# Designing a minibinder against an Aspergillus short-chain dehydrogenase

How does a small protein grip a site where a strand edge lies beside a helix? The edge offers backbone hydrogen bonds, the neighbouring surface is largely hydrophobic, and polar and charged groups line the rim. A binder has to suit them all at once.

The target is a short-chain dehydrogenase from Aspergillus, possibly only one domain of it: MTESNIVLITGANTGIGYHIVRALYSAEKPYTIIVASRDLSKGEAAITAVKAEFPSSLNELIPLQVDVEYDGSIKEAHDAIESKFGKLDTLVNNAGTVS

The starting binder has 80 residues: HEYIYRIFKRIDKDGNIVFTFFFEDESGELLELFSITFFDKNEQTIKDLIRPIFVEFGLAELYEKIDFDAEPQKLRHYVN

The predicted pose of the binder on its target:
Amino acid sequence: MTESNIVLITGANTGIGYHIVRALYSAEKPYTIIVASRDLSKGEAAITAVKAEFPSSLNELIPLQVDVEYDGSIKEAHDAIESKFGKLDTLVNNAGTVS
Amino acid sequence: HEYIYRIFKRIDKDGNIVFTFFFEDESGELLELFSITFFDKNEQTIKDLIRPIFVEFGLAELYEKIDFDAEPQKLRHYVN
């Protein structure tokens, strides 16, 4: 039995990435959602917005600052998250970080 | 105003299941929107995660057409 589902979402602070975070945060299944962005404050703002929209959700949102895109290095993204959080079940790679 | 979502489901070189979402505008230009890589290959776990994403983008009917035995699989959805 899987105890938690850890999802890394890159480019999550605006645009399409935000909608993906929103979809998973509002889902009934338990997710730990790592909101990765190059600018940590923008990731934190996206988390605040999603929590305000879905105040009853029990899913977890974790901001993470990243210096590089993970789109060309799925292994590096997987290894980094596994090292920090114990595993990575799913990577959502949103290469466009637009405001 | 017409948008075409194209979703490409495949297995990558490491055996991970990958969905890539594209948008095709009226001129026929494809724009990659995002990809989802599943390191855990449990089919139900994948279904549970991808369903709310498909619903968020208005693609619930297309989600029902996913064939987890097909490799690769290409799906299209026209939005008017």
């Amino acid at each position: 039995m899987t105890e938690s589902n850890i999802v890394l979402i890159t480019g999550a602070n605006t645009g399409i990435g935000y909608h993906i975070v929103r979809a998973l945060y509002s889902a009934e299944k338990p997710y730990t959602i790592i909101v990765a962005s190059r600018d940590l404050s923008k990731g934190e703002a996206a988390i605040t917005a999603v929590k305000a929209e879905f105040p009853s959700s029990l899913n977890e949102l974790i901001p993470l600052q990243v210096d590089v895109e993970y789109d060309g290095s799925i292994k590096e993204a997987h290894d980094a998250i596994e090292s920090k959080f114990g595993k990575l079940d799913t990577l959502v790679n949103n290469a466009g970080t637009v405001s | 105003h017409e948008y075409i979502y194209r979703i490409f489901k495949r297995i990558d070189k490491d055996g991970n299941i990958v969905f890539t979402f594209f948008f095709e505008d009226e001129s026929g230009e494809l724009l990659e929107l995002f990809s989802i890589t599943f390191f855990d290959k449990n089919e139900q776990t994948i279904k549970d995660l991808i369903r709310p994403i498909f619903v968020e983008f208005g693609l619930a009917e297309l989600y029902e057409k996913i064939d987890f035995d097909a490799e690769p699989q290409k799906l299209r959805h026209y939005v008017n």

Every structure and binding effect here is inferred by computation, not observed in an experiment.

The binder's third strand pairs with the target's edge at L91 and N93, and the loop that follows reaches target D89. The binder's first helix covers the target helix running from I16 to L24. Mutated positions always belong to the binder, and each design is compared with the baseline, the best design so far.

## The paired strand and the helix beside it

Problem 1. Binder F38 rests against target T90. Does F to M at position 38 help or hurt?

Solution. Neither, by prediction, so the baseline stays. Methionine only grazes target D89 and T90, which suggests that the ring's packing contributes little.

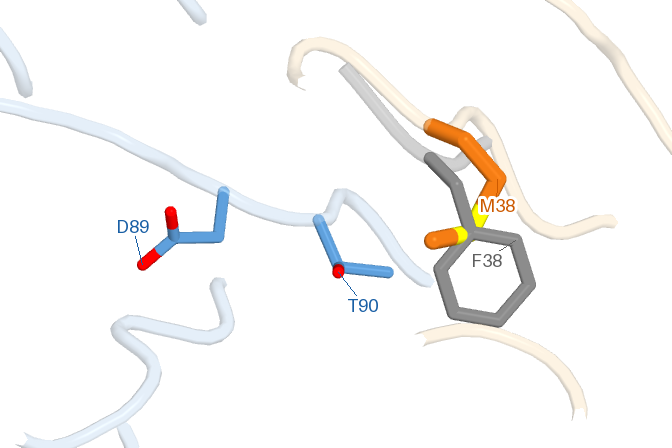
F to M at position 38 near target D89 and T90, with the old side chain gray, the new one orange and target residues blue. Throughout, dashed lines are the polar contacts of just the one model drawn; the text follows the consensus of the predictions, so the two can differ.

Problem 2. Binder T45, in the helix, scarcely reaches target N5. Evaluate how T to Y at position 45 affects binding.

Solution. It is predicted to outperform the baseline and takes its place. Tyrosine packs against target N5 and hydrogen-bonds to T90, probably bridging a gap too wide for threonine. Binder K41 also gains a salt bridge to target D89, while binder D40 no longer sits close to that like charge, so the benefit may be partly indirect.

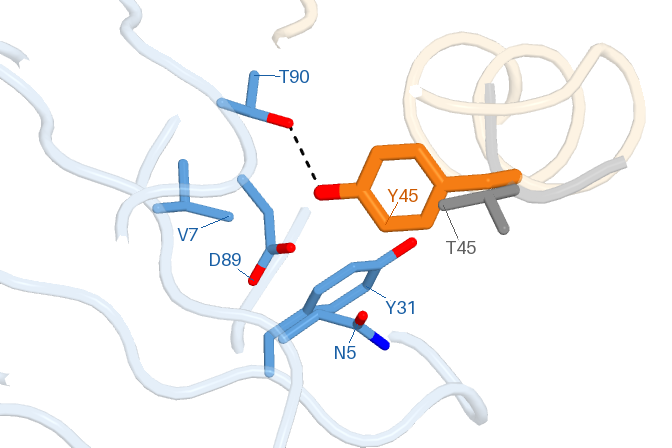
T to Y at position 45, with target N5, V7, Y31, D89 and T90.

Problem 3. Binder L33 leans on target I16, and binder S35 pairs with the backbone of target N93. Would L to I at position 33 with S to T at position 35 outcompete the baseline?

Solution. Plausibly not; the models look evenly matched, and the baseline stays. I33 trades the I16 contact for a backbone hydrogen bond to target A95, and T35 keeps the pairing. Both new residues suit strands, which may explain the tolerance.

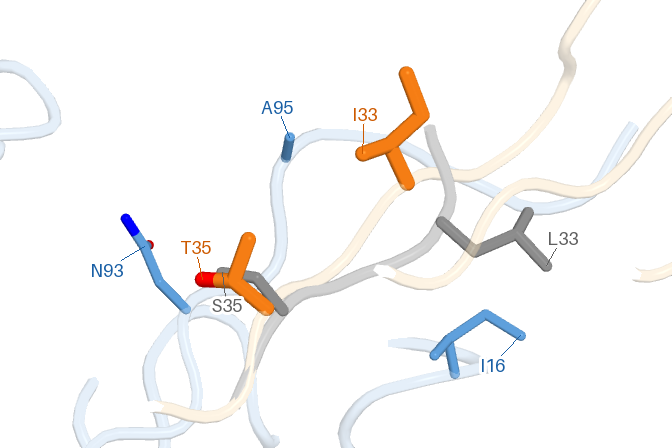
L to I at position 33 and S to T at position 35, with target I16, N93 and A95.

Problem 4. Binder I53 sits against target I20 and L24. Is I to W at position 53 tolerated without loss of affinity?

Solution. No, predicted affinity falls, and the mutation is dropped. Tryptophan keeps I20 but loses L24. Binder P52 also leaves target A23, and binder E56 leaves target H19, so the large ring probably props the helices apart.

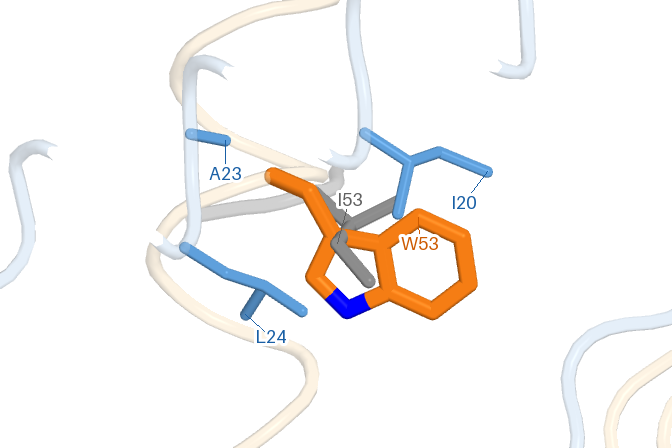
I to W at position 53, with target I20, A23 and L24.

## The loop at the end of the strand

Problem 5. Binder I36 touches target V92. Binder F39 nestles among target I74, H78 and L88 through L91, and hydrogen-bonds to the D89 backbone. Characterise the outcome of I to T at position 36 with F to P at position 39.

Solution. Predicted binding is severely impaired, and both are discarded. T36 still touches V92, but P39 keeps only its packing against D89. Proline lacks an amide hydrogen and restricts the backbone, which could explain the lost hydrogen bond. Threonine also brings polarity to a hydrophobic contact, so either mutation may be responsible.

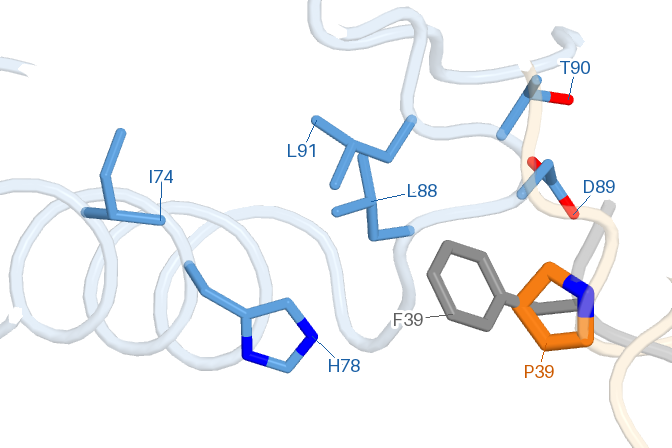
F to P at position 39, with target I74, H78 and L88 through L91.

Problem 6. Binder S35 pairs with target N93, and F39 occupies the patch by target H78. Does S to H at position 35 with F to R at position 39 help or hurt?

Solution. It is predicted to hurt, so the baseline stays. H35 adds packing and a hydrogen bond to N93. R39 hydrogen-bonds to H78 and keeps the D89 backbone bond, but gives up the wider packing. A charge may suit this partly hydrophobic patch poorly, though histidine could share the blame.

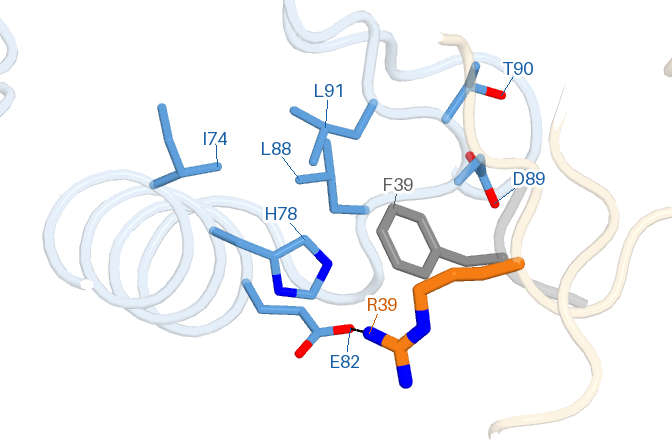
F to R at position 39, with target I74, H78, E82 and L88 through L91.

Problem 7. Binder S35 bonds to the backbone of target N93, and binder K41 forms a salt bridge with target D89. Evaluate S to T at position 35 with K to N at position 41.

Solution. The pair probably matches the baseline and is not kept. T35 preserves the pairing, while N41 finds no lasting partner. The salt bridge seems dispensable, perhaps because binder Y45 now packs against D89 and binder D48 regains a hydrogen bond to target Y31.

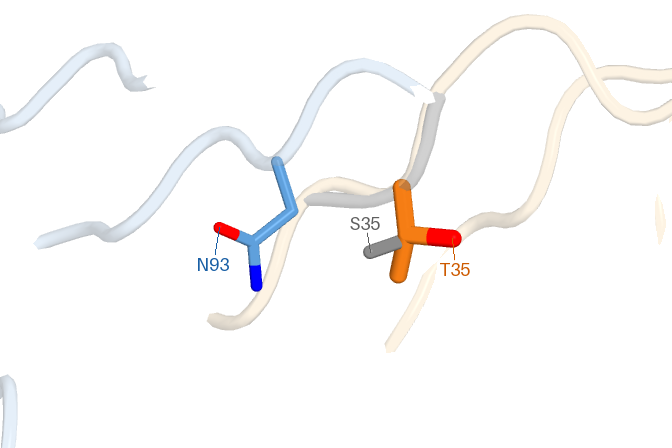
S to T at position 35, with target N93.

Problem 8. Binder E32 brushes target G96, and F39 lies in its patch by target I74 and H78. Would E to Q at position 32 with F to Y at position 39 outcompete the baseline?

Solution. Plausibly not; they are predicted to be level, and neither is kept. Q32 makes no stable contact, and Y39 retains all of phenylalanine's partners except I74. Another aromatic ring apparently does much the same job.

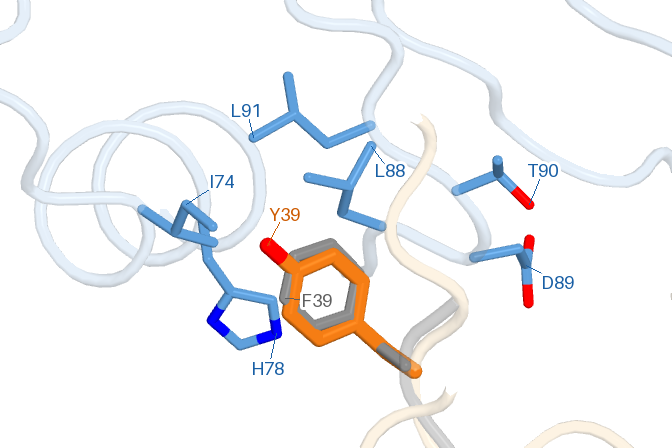
F to Y at position 39, with target I74, H78 and L88 through L91.

## The helix face and the strand edge

Problem 9. Binder L49 packs against target L24, Y31 and T90, with a hydrogen bond from its backbone to Y31. Binder P72 has no regular target contact. Is L to F at position 49 with P to K at position 72 tolerated without loss of affinity?

Solution. Yes, and predicted affinity even improves, making this the baseline. F49 loses the hydrogen bond but keeps the packing and extends it to target V7 and V92, while K72 stays off the interface. Fuller occupation of a hydrophobic pocket is a likely reason, although neither mutation is tested alone.

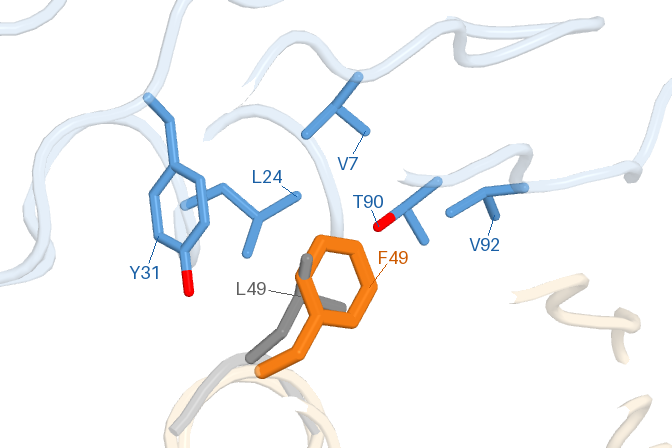
L to F at position 49, with target V7, L24, Y31, T90 and V92.

Problem 10. Binder T37 pairs with the backbone of target L91. Characterise the outcome of T to L at position 37.

Solution. Predicted binding is essentially unchanged, so T37 stays. Leucine keeps the pairing and adds packing against target I74 and L91. The contacts do not explain why this brings no gain.

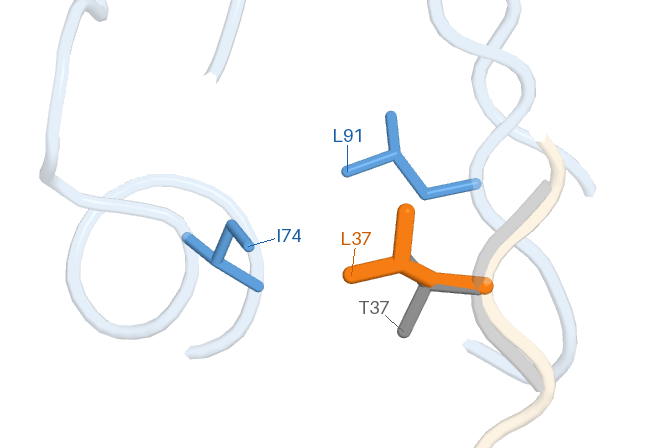
T to L at position 37, with target I74 and L91.

Problem 11. Binder L33 touches target I16, and binder Y45 engages target N5 and T90. Does L to Q at position 33 with Y to T at position 45 help or hurt?

Solution. It hurts in the prediction, and both are dropped. Q33 only skims target N94, and T45 hardly reaches target N5 and K29. The salt bridge from binder K41 disappears, and binder D40 again approaches the like charge of target D89. This largely reverses the second design, pointing to the missing tyrosine, though Q33 may contribute.

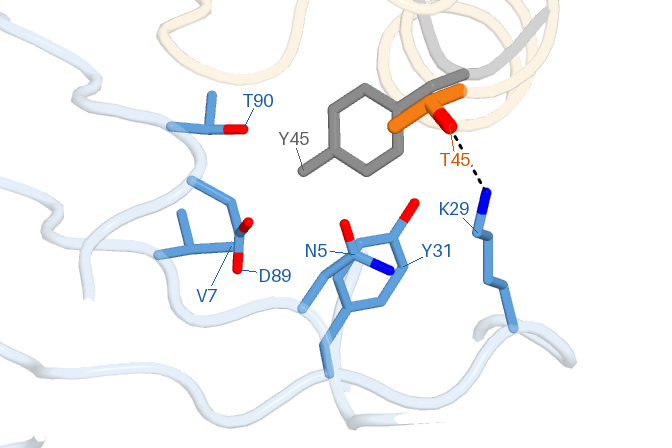
Y to T at position 45, with target N5, V7, K29, Y31, D89 and T90.

Problem 12. Binder P52 lies against target A23 and A27. Evaluate P to A at position 52.

Solution. It is expected to match the baseline, which stays. Alanine makes only a glancing contact with A23. Either proline's packing is worth little, or a new hydrogen bond from binder K41 to target N5 offsets the loss.

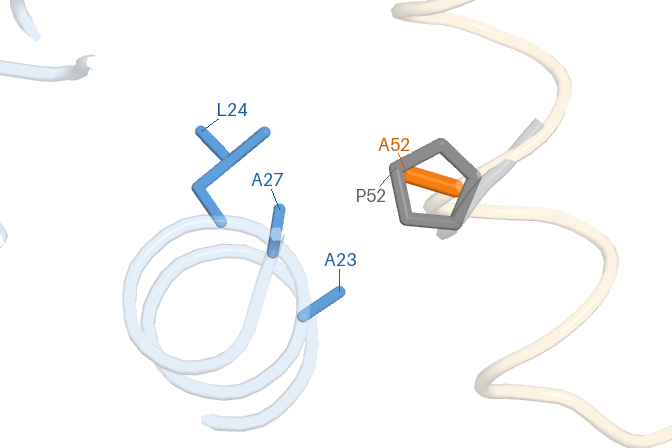
P to A at position 52, with target A23, L24 and A27.

Problem 13. Binder F39 spans target I74, H78 and L88 through L91. Would F to L at position 39 outcompete the baseline?

Solution. Plausibly not; the prediction is a tie, and F39 stays. Leucine packs only against D89 and T90 but keeps the backbone bond. A hydrophobic residue that preserves this bond seems sufficient, even without the ring's reach.

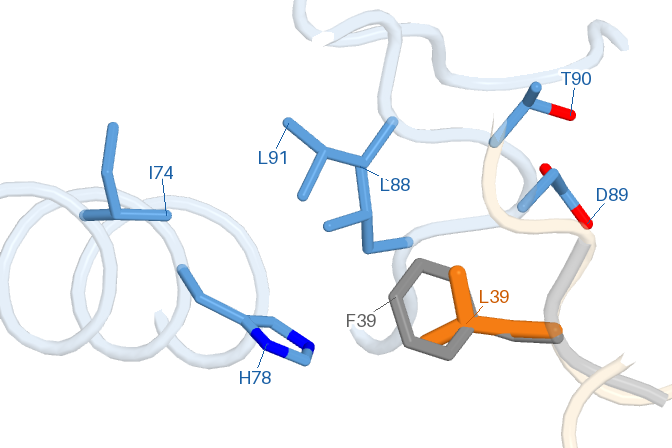
F to L at position 39, with target I74, H78 and L88 through L91.

Problem 14. Binder I36 touches target V92. Binder E56 packs against target H19, R22 and A23, with a hydrogen bond to H19 and a salt bridge to R22. Is I to F at position 36 with E to I at position 56 tolerated without loss of affinity?

Solution. Yes, with predicted affinity about the same, so the baseline stays. F36 still meets V92, and I56 keeps the packing without the polar bonds. Those bonds may be worth little where water competes for them, or the mutations may offset each other.

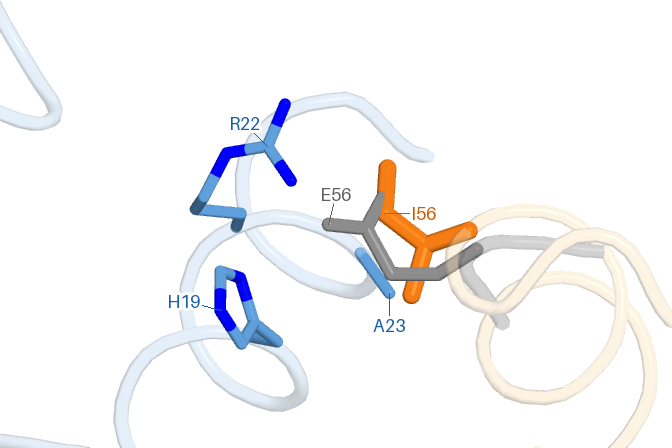
E to I at position 56, with target H19, R22 and A23.

## Along the strand and under the helix

Problem 15. Binder T37 pairs with target L91, and F39 covers the patch beside it. Characterise the outcome of T to I at position 37 with F to L at position 39.

Solution. Computed binding is about unchanged, and neither is adopted. Both backbone bonds survive, I37 packs against L91, and L39 touches target L88, D89 and T90. Again, the pairing seems to matter more than which hydrophobic side chains accompany it.

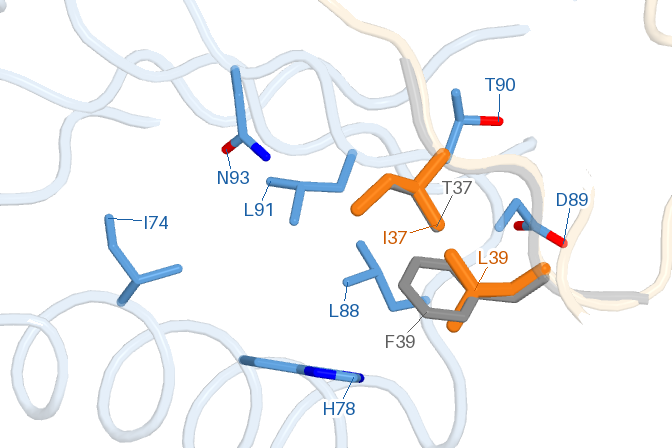
T to I at position 37 and F to L at position 39, with target I74, H78, L88 through L91 and N93.

Problem 16. Binder E32 has no persistent target contact in this baseline. Does E to P at position 32 help or hurt?

Solution. Neither, by prediction, and E32 stays. Proline just brushes target A95. It is probably tolerated because this position lies outside the stretch that pairs with the target.

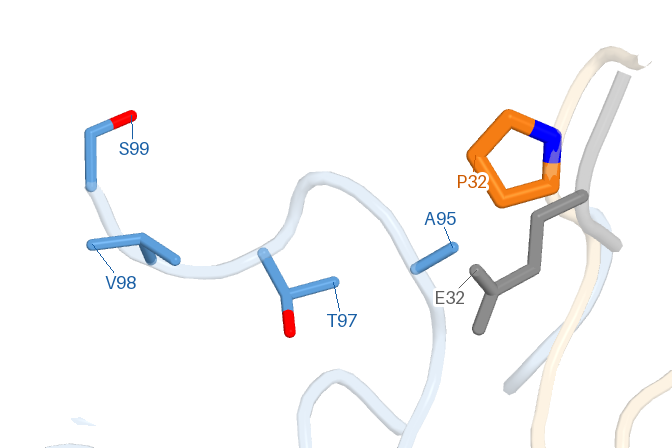
E to P at position 32, with target A95, T97, V98 and S99.

Problem 17. Binder F49 sits among target V7, L24, Y31, T90 and V92. Evaluate F to Y at position 49.

Solution. It probably underperforms the baseline and is discarded. Tyrosine keeps those partners and hydrogen-bonds to T90, but binder Y45 shifts its own bond from T90 to target N5, and binder P52 loses target A23 and A27. The hydroxyl may be costly to bury and may nudge the helix out of place.

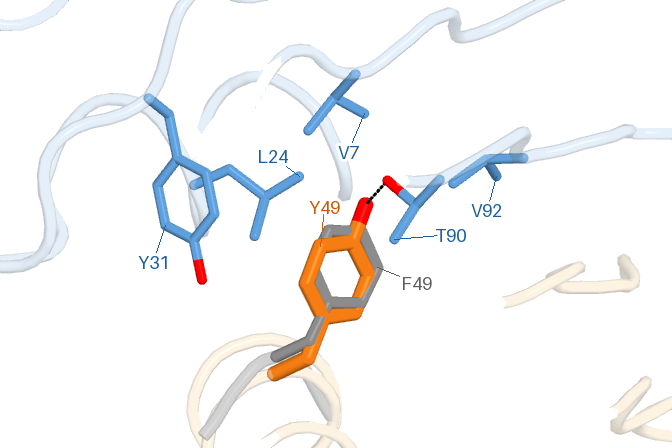
F to Y at position 49, with target V7, L24, Y31, T90 and V92.

Problem 18. Binder I36 rests on target V92. Would I to D at position 36 outcompete the baseline?

Solution. No, it is predicted to lose heavily, and I36 stays. The modelling finds no reliable bound arrangement, so new contacts cannot be described. Aspartate would probably bury a charge against valine, and it also favors strands poorly.

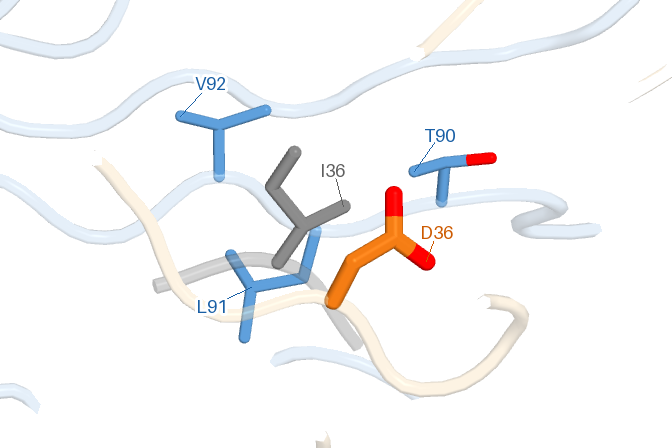
I to D at position 36, laid onto the baseline's pose, with target T90, L91 and V92.

## What this target wants from a binder

The best design is the ninth, which carries T to Y at position 45, L to F at position 49 and P to K at position 72. It is predicted to bind far better than the start, with a confidently modelled interface.

Its sequence is: HEYIYRIFKRIDKDGNIVFTFFFEDESGELLELFSITFFDKNEQYIKDFIRPIFVEFGLAELYEKIDFDAEKQKLRHYVN

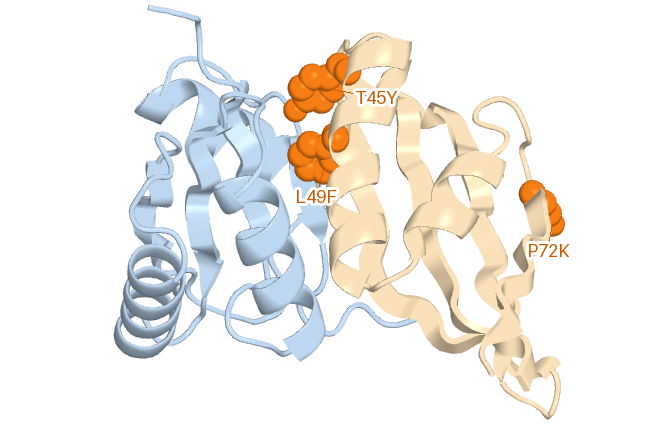
The final complex, with the target pale blue, the binder pale orange and side chains that differ from the start as orange spheres.

The predictions favor a binder whose positions 35, 37 and 39 pair with the backbone of target N93, L91 and D89. Serine or threonine serves at 35, and threonine, leucine or isoleucine at 37. Position 36 appears to need a hydrophobic side chain against target V92, and 39 accepts phenylalanine, tyrosine or leucine. Binder F34 and F57 cover target I16 and I20, though neither is varied.

On the binder's helix, the predictions favor tyrosine at 45 to reach target N5 and T90, phenylalanine at 49 to fill the pocket by target V7, L24 and V92, and isoleucine at 53 against target I20. Positions 32, 38, 41, 52 and 56 look more forgiving.

They argue against aspartate at 36, a hydroxyl on the ring at 49 and tryptophan's bulk at 53. Proline or arginine at 39, threonine at 36, histidine at 35 and glutamine at 33 are also suspect, although each appears only alongside another mutation.